# Side-chain variants of a minibinder against a Mesorhizobium EthD domain-containing protein

The target was an EthD domain-containing protein from Mesorhizobium.

Target sequence: MARLVALYKTPKDVVAFDRYYVSTHIPLAKAIPGLRKYEISDGGVHSPGGASGYHLVATLYFDSVADIQAALASPEGRATAADLGNFADGGVELMLFETREV

Starting minibinder sequence: SRPPRFAILVTVEKLPPGDPRESVYRLRLVARDGGDVVDLEKIVVVPASFSSKQTYAVLWDEFLKMLSEALRRLEEARE

Predicted complex (target, then binder):
């Protein structure tokens, strides 16, 4: 099992971000091949010391890192990446990793 | 059973351009697999006139190349 995590930094207009993300970006990302599960943070993104600097965290689930690589290179993955320019003006960080149960 | 292969962190930093007609970015990918680390960096230059969408498309293509190379190096280290 592997995960692609996108951490969206606080945008200039959080209301506009949320509206665009839900109405446009999520439908594009759902078309990505190999996607098993897609979760987003519900409400604020918090840290113990106060403001985290992040507005939304998305977790996309795949069977493997190889499947993530193929998904990101697909036409659907590239379209989703290009769409980031339409709303993610605060920036985005990406993490990819494999998981195991402990 | 095979241990987890790796963790990969990707960052992008906009740099001051030398030419005001250009936008310059540092794209960095750090991949870890146990004690093995691949740390790749690429300076990406695009016209300042590019939209954010055009810029992300260029950065994404370079990121995919870097990801492929990092995965290749980590796989070779296991062999």
């Amino acid at each position: 099992m592997a995960r692609l995590v996108a951490l969206y930094k606080t945008p200039k207009d959080v209301v506009a971000f949320d509206r665009y993300y839900v109405s446009t970006h999520i439908p594009l990302a759902k078309a990505i091949p190999g996607l098993r599960k897609y979760e987003i943070s519900d409400g604020g993104v918090h840290s113990p010391g106060g403001a985290s600097g992040y507005h939304l965290v998305a977790t996309l689930y795949f069977d493997s890192v190889a499947d993530i690589q193929a998904a990101l290179a697909s036409p659907e993955g590239r379209a989703t990446a290009a769409d980031l320019g339409n709303f993610a003006d605060g920036g985005v960080e990406l993490m990819l990793f494999e998981t195991r149960e402990v | 059973s095979r241990p987890p292969r790796f963790a990969i962190l990707v960052t992008v930093e906009k740099l001051p351009p030398g030419d005001p007609r250009e936008s310059v970015y540092r794209l960095r990918l750090v991949a870890r697999d146990g004690g093995d680390v691949v740390d790749l960096e690429k300076i990406v230059v695009v016209p300042a006139s590019f939209s954010s969408k055009q810029t992300y498309a260029v950065l994404w293509d370079e990121f995919l190349k870097m990801l492929s190379e990092a995965l290749r190096r980590l796989e070779e280290a296991r062999e």

All structures and effects on binding described here were computed by a prediction model, and none was measured in the laboratory.

(1) With K53Y installed, the binder was predicted to be about equivalent to the starting design. Lys53, in the binder's helix, lay against target Ala82, and tyrosine did the same. Binder Ser52 gained a hydrogen bond to the backbone of target Gly85 without evident benefit, and the starting design remained the current lead.

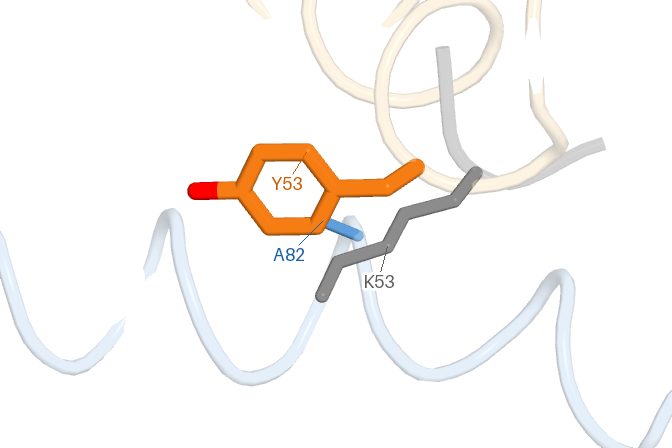
K53Y beside target Ala82, with the old side chain in gray, the new one in orange and the target in blue. Throughout, dashed lines are the polar contacts of just the one model drawn; the discussion ignores those that don't recur across predictions.

(2) When Y56W was made, the binder was predicted to bind the target better. Tyr56, also in the helix, rested on target Leu84 and Gly85. Tryptophan kept these contacts and reached target Val92 as well, suggesting that its larger ring covered this nonpolar patch more fully. The variant became the current lead.

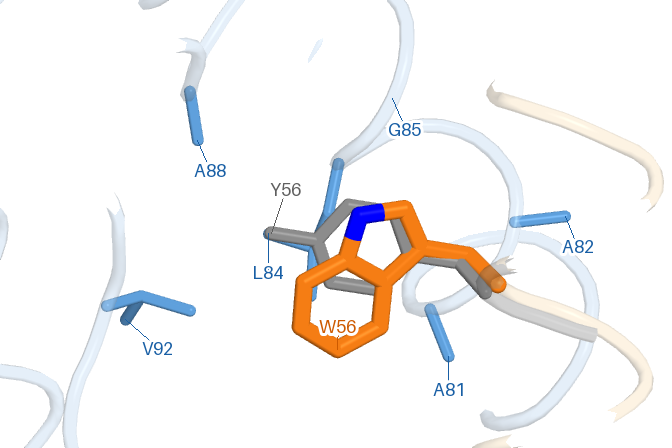
Y56W among target Ala81, Ala82, Leu84, Gly85, Ala88 and Val92.

(3) Putting V10F into the binder raised its predicted affinity. Val10, in the binder's first strand, formed a backbone hydrogen bond with target Leu94, and phenylalanine added packing against that leucine. Binder Phe63 also came into contact with it, while binder Arg5 no longer sat near the like charge of target Arg100. Better burial of the leucine probably contributed, and the mutation was carried forward.

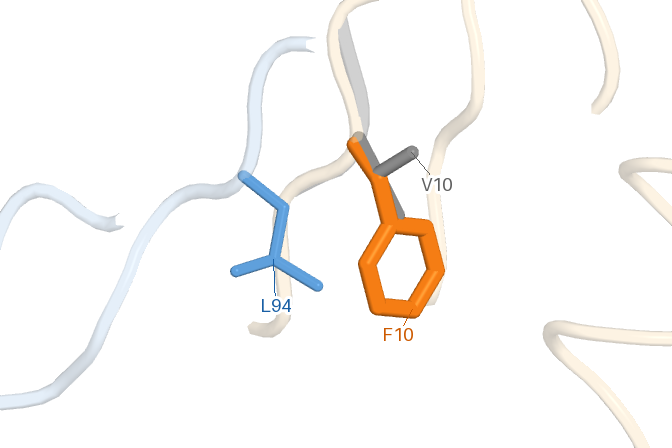
V10F beside target Leu94.

(4) Once F10E was made, the modelled interaction was undermined. Glutamate preserved the backbone hydrogen bond with target Leu94 but lost the ring's packing, and a carboxylate was presumably a poor neighbour for leucine. The current lead kept Phe10.

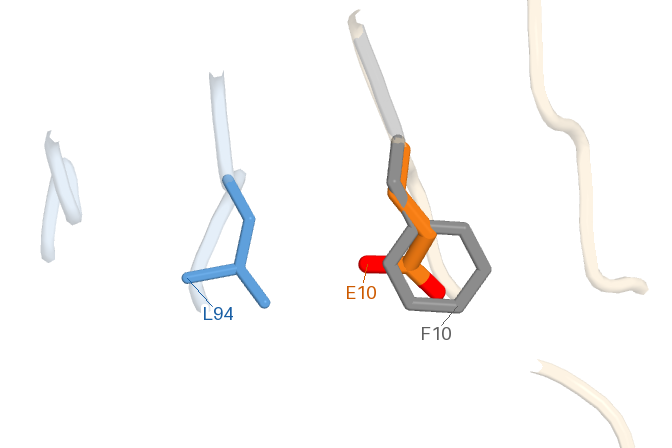
F10E beside target Leu94.

(5) With P3W in place, the binder was predicted to be about as good as the current lead. Pro3, in a loop near the binder's N terminus, only grazed target Arg100, and tryptophan found no stable contact. The added bulk apparently had nothing to settle against, and it was not retained.

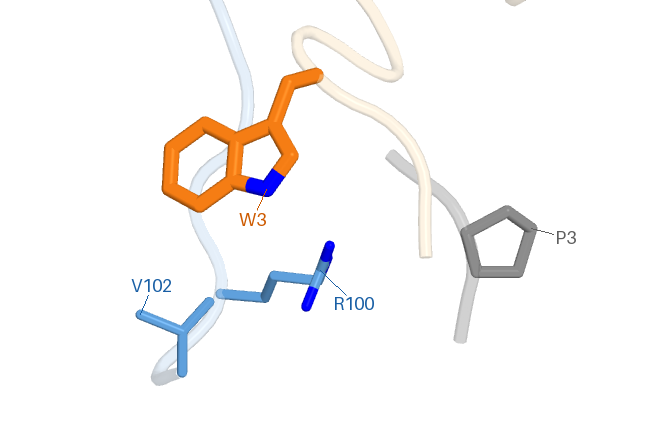
P3W near target Arg100 and Val102, with the old binder superimposed on the new pose.

(6) When P3E was made, the binder was expected to bind about equally well. Glutamate might have paired with target Arg100, but it only brushed that residue and target Glu98. Binder Pro4 gained contact with target Thr99 to no clear effect, and the current lead was unchanged.

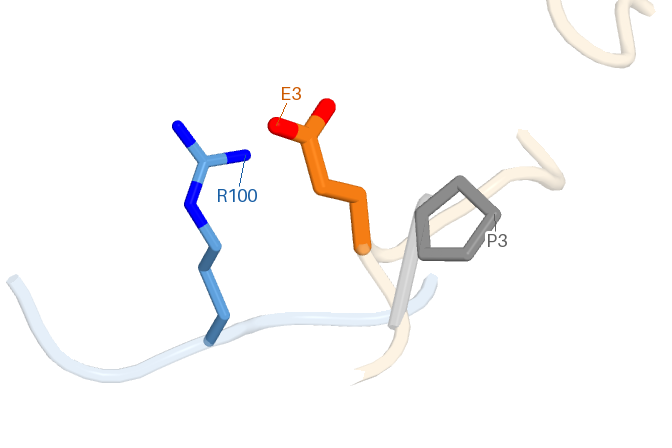
P3E near target Arg100.

(7) Introducing L64Y made the predicted affinity fall sharply. Leu64, in the binder's helix, sat against target Leu72 and Ala73, whereas tyrosine touched only Ala73. The salt bridge between binder Asp61 and target Arg78 also disappeared. The longer, polar-tipped ring probably fitted badly between the helices, and Leu64 was kept.

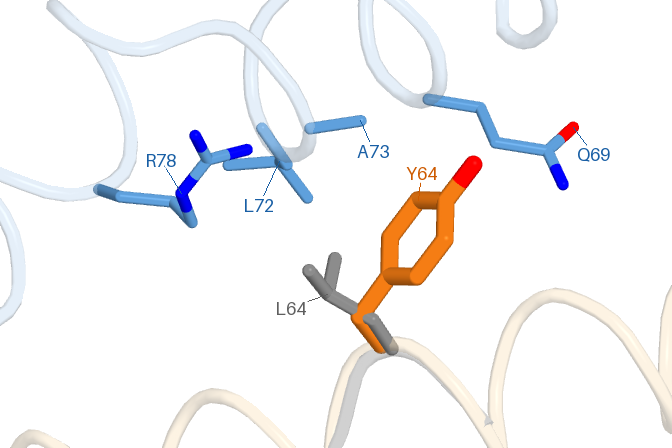
L64Y among target Gln69, Leu72, Ala73 and Arg78.

(8) Once I8K was made, the computed interaction was weakened. Ile8, in the binder's first strand, both packed against target Leu96 and hydrogen-bonded to it through the backbone. Lysine did neither and merely skimmed target Leu94 and Met95, suggesting that a charge was poorly accommodated on this nonpolar surface. The mutation was set aside.

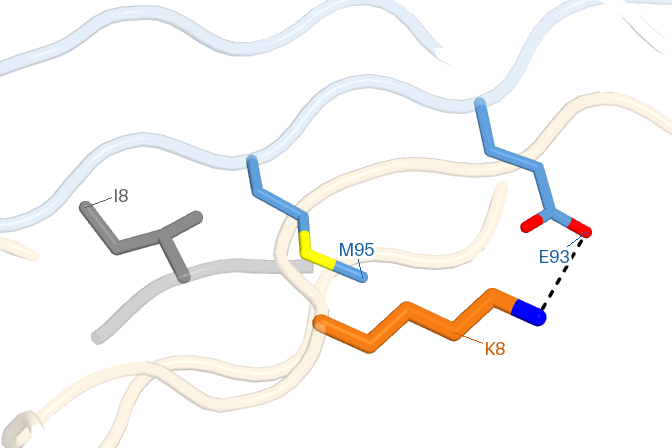
I8K near target Glu93 and Met95, with the old binder superimposed on the new pose.

(9) With S52G installed, the design was predicted to be a superior binder. Ser52, in the binder's helix, touched target Gly85 and hydrogen-bonded to its backbone, while glycine made only glancing contact with target Ala82 and Gly85. These reduced contacts did not explain the improvement. The mutation joined Y56W and V10F in the current lead.

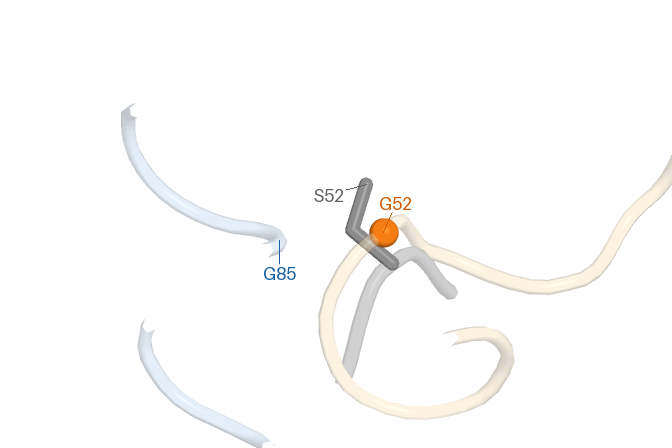
S52G beside target Gly85.

(10) When F10Y was made, the binder was predicted to bind worse. Tyrosine retained both the backbone hydrogen bond and the packing with target Leu94, although binder Phe63 lost its contact with that residue. The added hydroxyl may have been costly to place in nonpolar surroundings. Phe10 was retained.

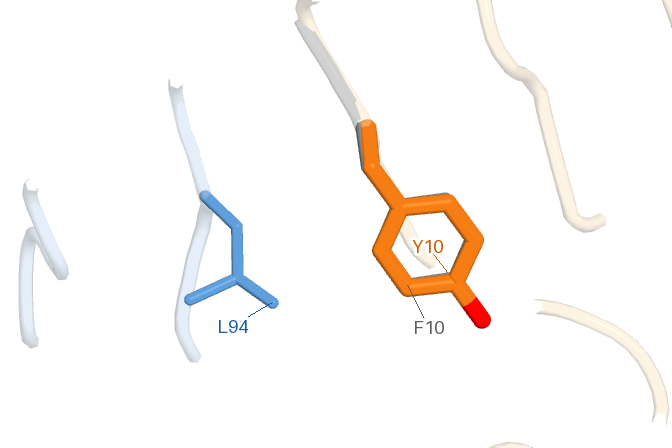
F10Y beside target Leu94.

(11) Putting F6Y into the binder increased its computed affinity. In the current lead, the loop residue Phe6 made a backbone hydrogen bond with target Glu98. Tyrosine kept this bond and also lay against target Val65, as phenylalanine had in the starting design. That contact may have outweighed the loss of packing between binder Leu67 and target Leu96. The variant became the current lead.

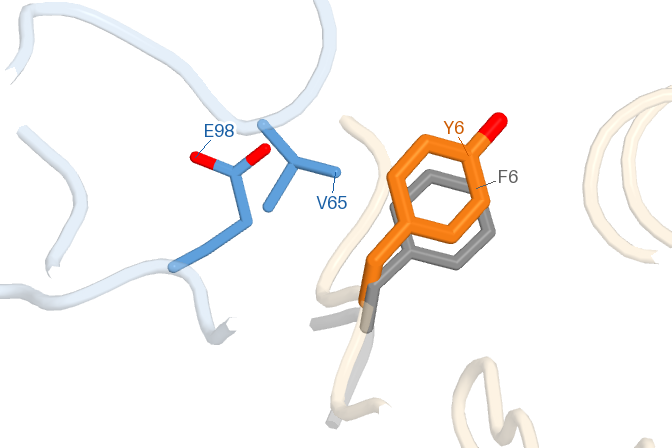
F6Y beside target Val65 and Glu98.

(12) Once W60I was made, the predicted interaction was preserved at about the level of the current lead. Trp60, in the binder's helix, hydrogen-bonded to the backbone of target Leu72 and lay against target Leu72, Arg78, Ala81 and Leu94. Isoleucine reached only Ala81. A new contact between binder Phe63 and target Leu96 may have compensated in part, but the tolerance was largely unexplained. The current lead kept Trp60.

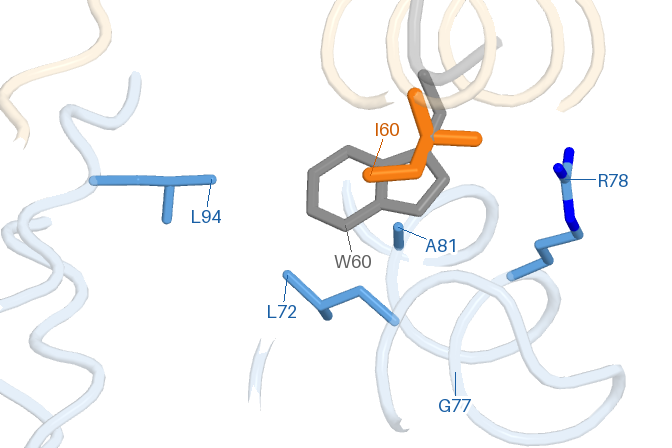
W60I among target Leu72, Gly77, Arg78, Ala81 and Leu94.

(13) With D61Q installed, the design was modelled as a roughly equivalent binder. Asp61, in the binder's helix, formed a salt bridge with target Arg78, whereas neutral glutamine made no lasting contact. The bridge therefore seemed to contribute little, as is common for charge pairs that compete with water. The mutation was not adopted.

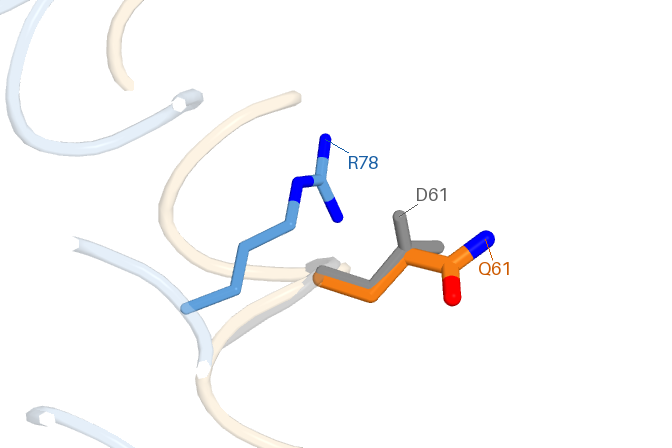
D61Q near target Arg78.

(14) When F10Y was made again, now alongside Tyr6, the binder was predicted to bind less well. Tyrosine once more matched the backbone bond and packing of phenylalanine with target Leu94, and in this trial nothing was lost elsewhere. The contacts thus offered no explanation, although the repeated result was consistent with a penalty for the hydroxyl itself. The current lead stood.

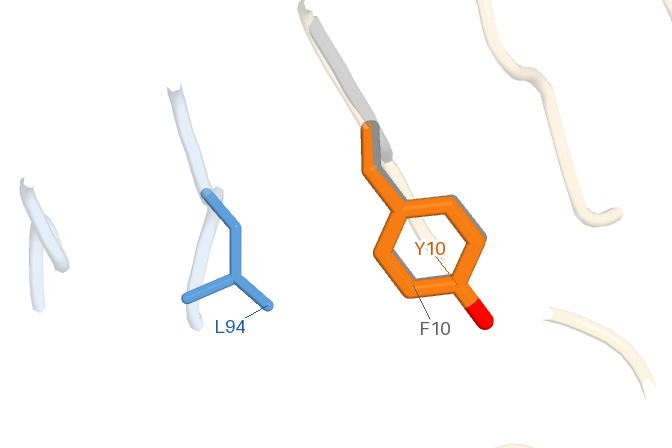
F10Y shown with target Leu94.

(15) Introducing I8R greatly lowered the predicted affinity. Arginine kept the backbone hydrogen bond and packing that isoleucine had made with target Leu96, but binder Tyr6 lost its backbone bond to target Glu98. As with lysine, a long charged side chain here appeared to disturb the pairing of the two backbones. Ile8 was retained.

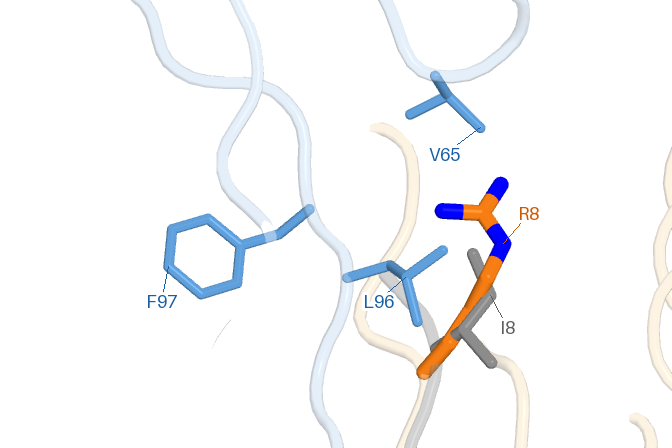
I8R among target Val65, Leu96 and Phe97.

(16) Once I8W was made, the modelled interaction was undermined. Tryptophan kept the backbone bond and packing with target Leu96 and extended to target Leu4, Leu72, Leu94 and Met95. Binder Tyr6 and Ala7 gained contacts with target Leu96 and Phe97, respectively. However, target Gln69 lost both its packing with binder Leu67 and its hydrogen bond with binder Ser68. The bulky ring may have gained its contacts at the expense of the helix, and the mutation was not kept.

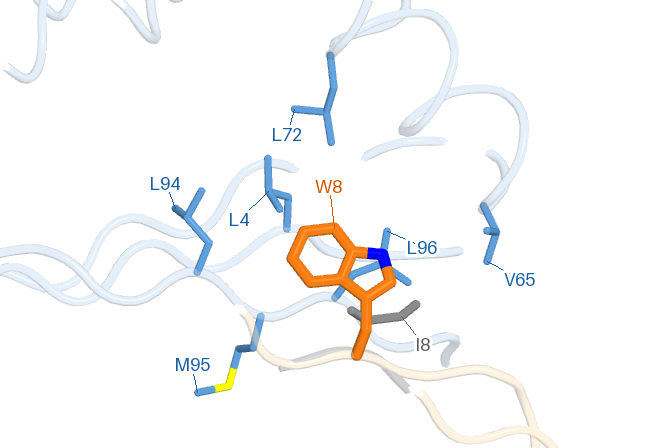
I8W among target Leu4, Val65, Leu72, Leu94, Met95 and Leu96.

The best design overall was that of trial 11, which carried F6Y, V10F, S52G and Y56W. It was predicted to bind far better than the starting design, and its interface was modelled with confidence.

Final sequence: SRPPRYAILFTVEKLPPGDPRESVYRLRLVARDGGDVVDLEKIVVVPASFSGKQTWAVLWDEFLKMLSEALRRLEEARE

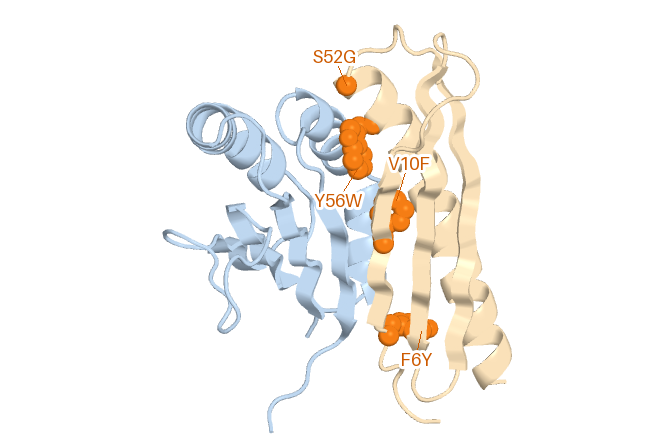
The whole final complex, with the target in pale blue, the binder in pale orange and the side chains that differ from the start as orange spheres.

Taken together, the predictions favored a binder that paired its backbone with a target strand, with binder positions 6, 8 and 10 bonding to target Glu98, Leu96 and Leu94, respectively. Tyrosine was preferred to phenylalanine at position 6, beside target Val65. Position 8 did best with the moderately sized, nonpolar isoleucine, and position 10 with phenylalanine, an aromatic ring without a polar group.

Along the binder's helix, the predictions favored glycine over serine at position 52, tryptophan at 56 against target Leu84, Gly85 and Val92, and leucine at 64 against target Leu72 and Ala73. Binder Trp60 and Asp61 made conspicuous contacts, yet each could be replaced with little predicted change, as could the residues at positions 3 and 53. The substitutions to avoid, on these predictions, were a positive charge or a bulky ring at position 8, a carboxylate or ring hydroxyl at position 10, and tyrosine at position 64.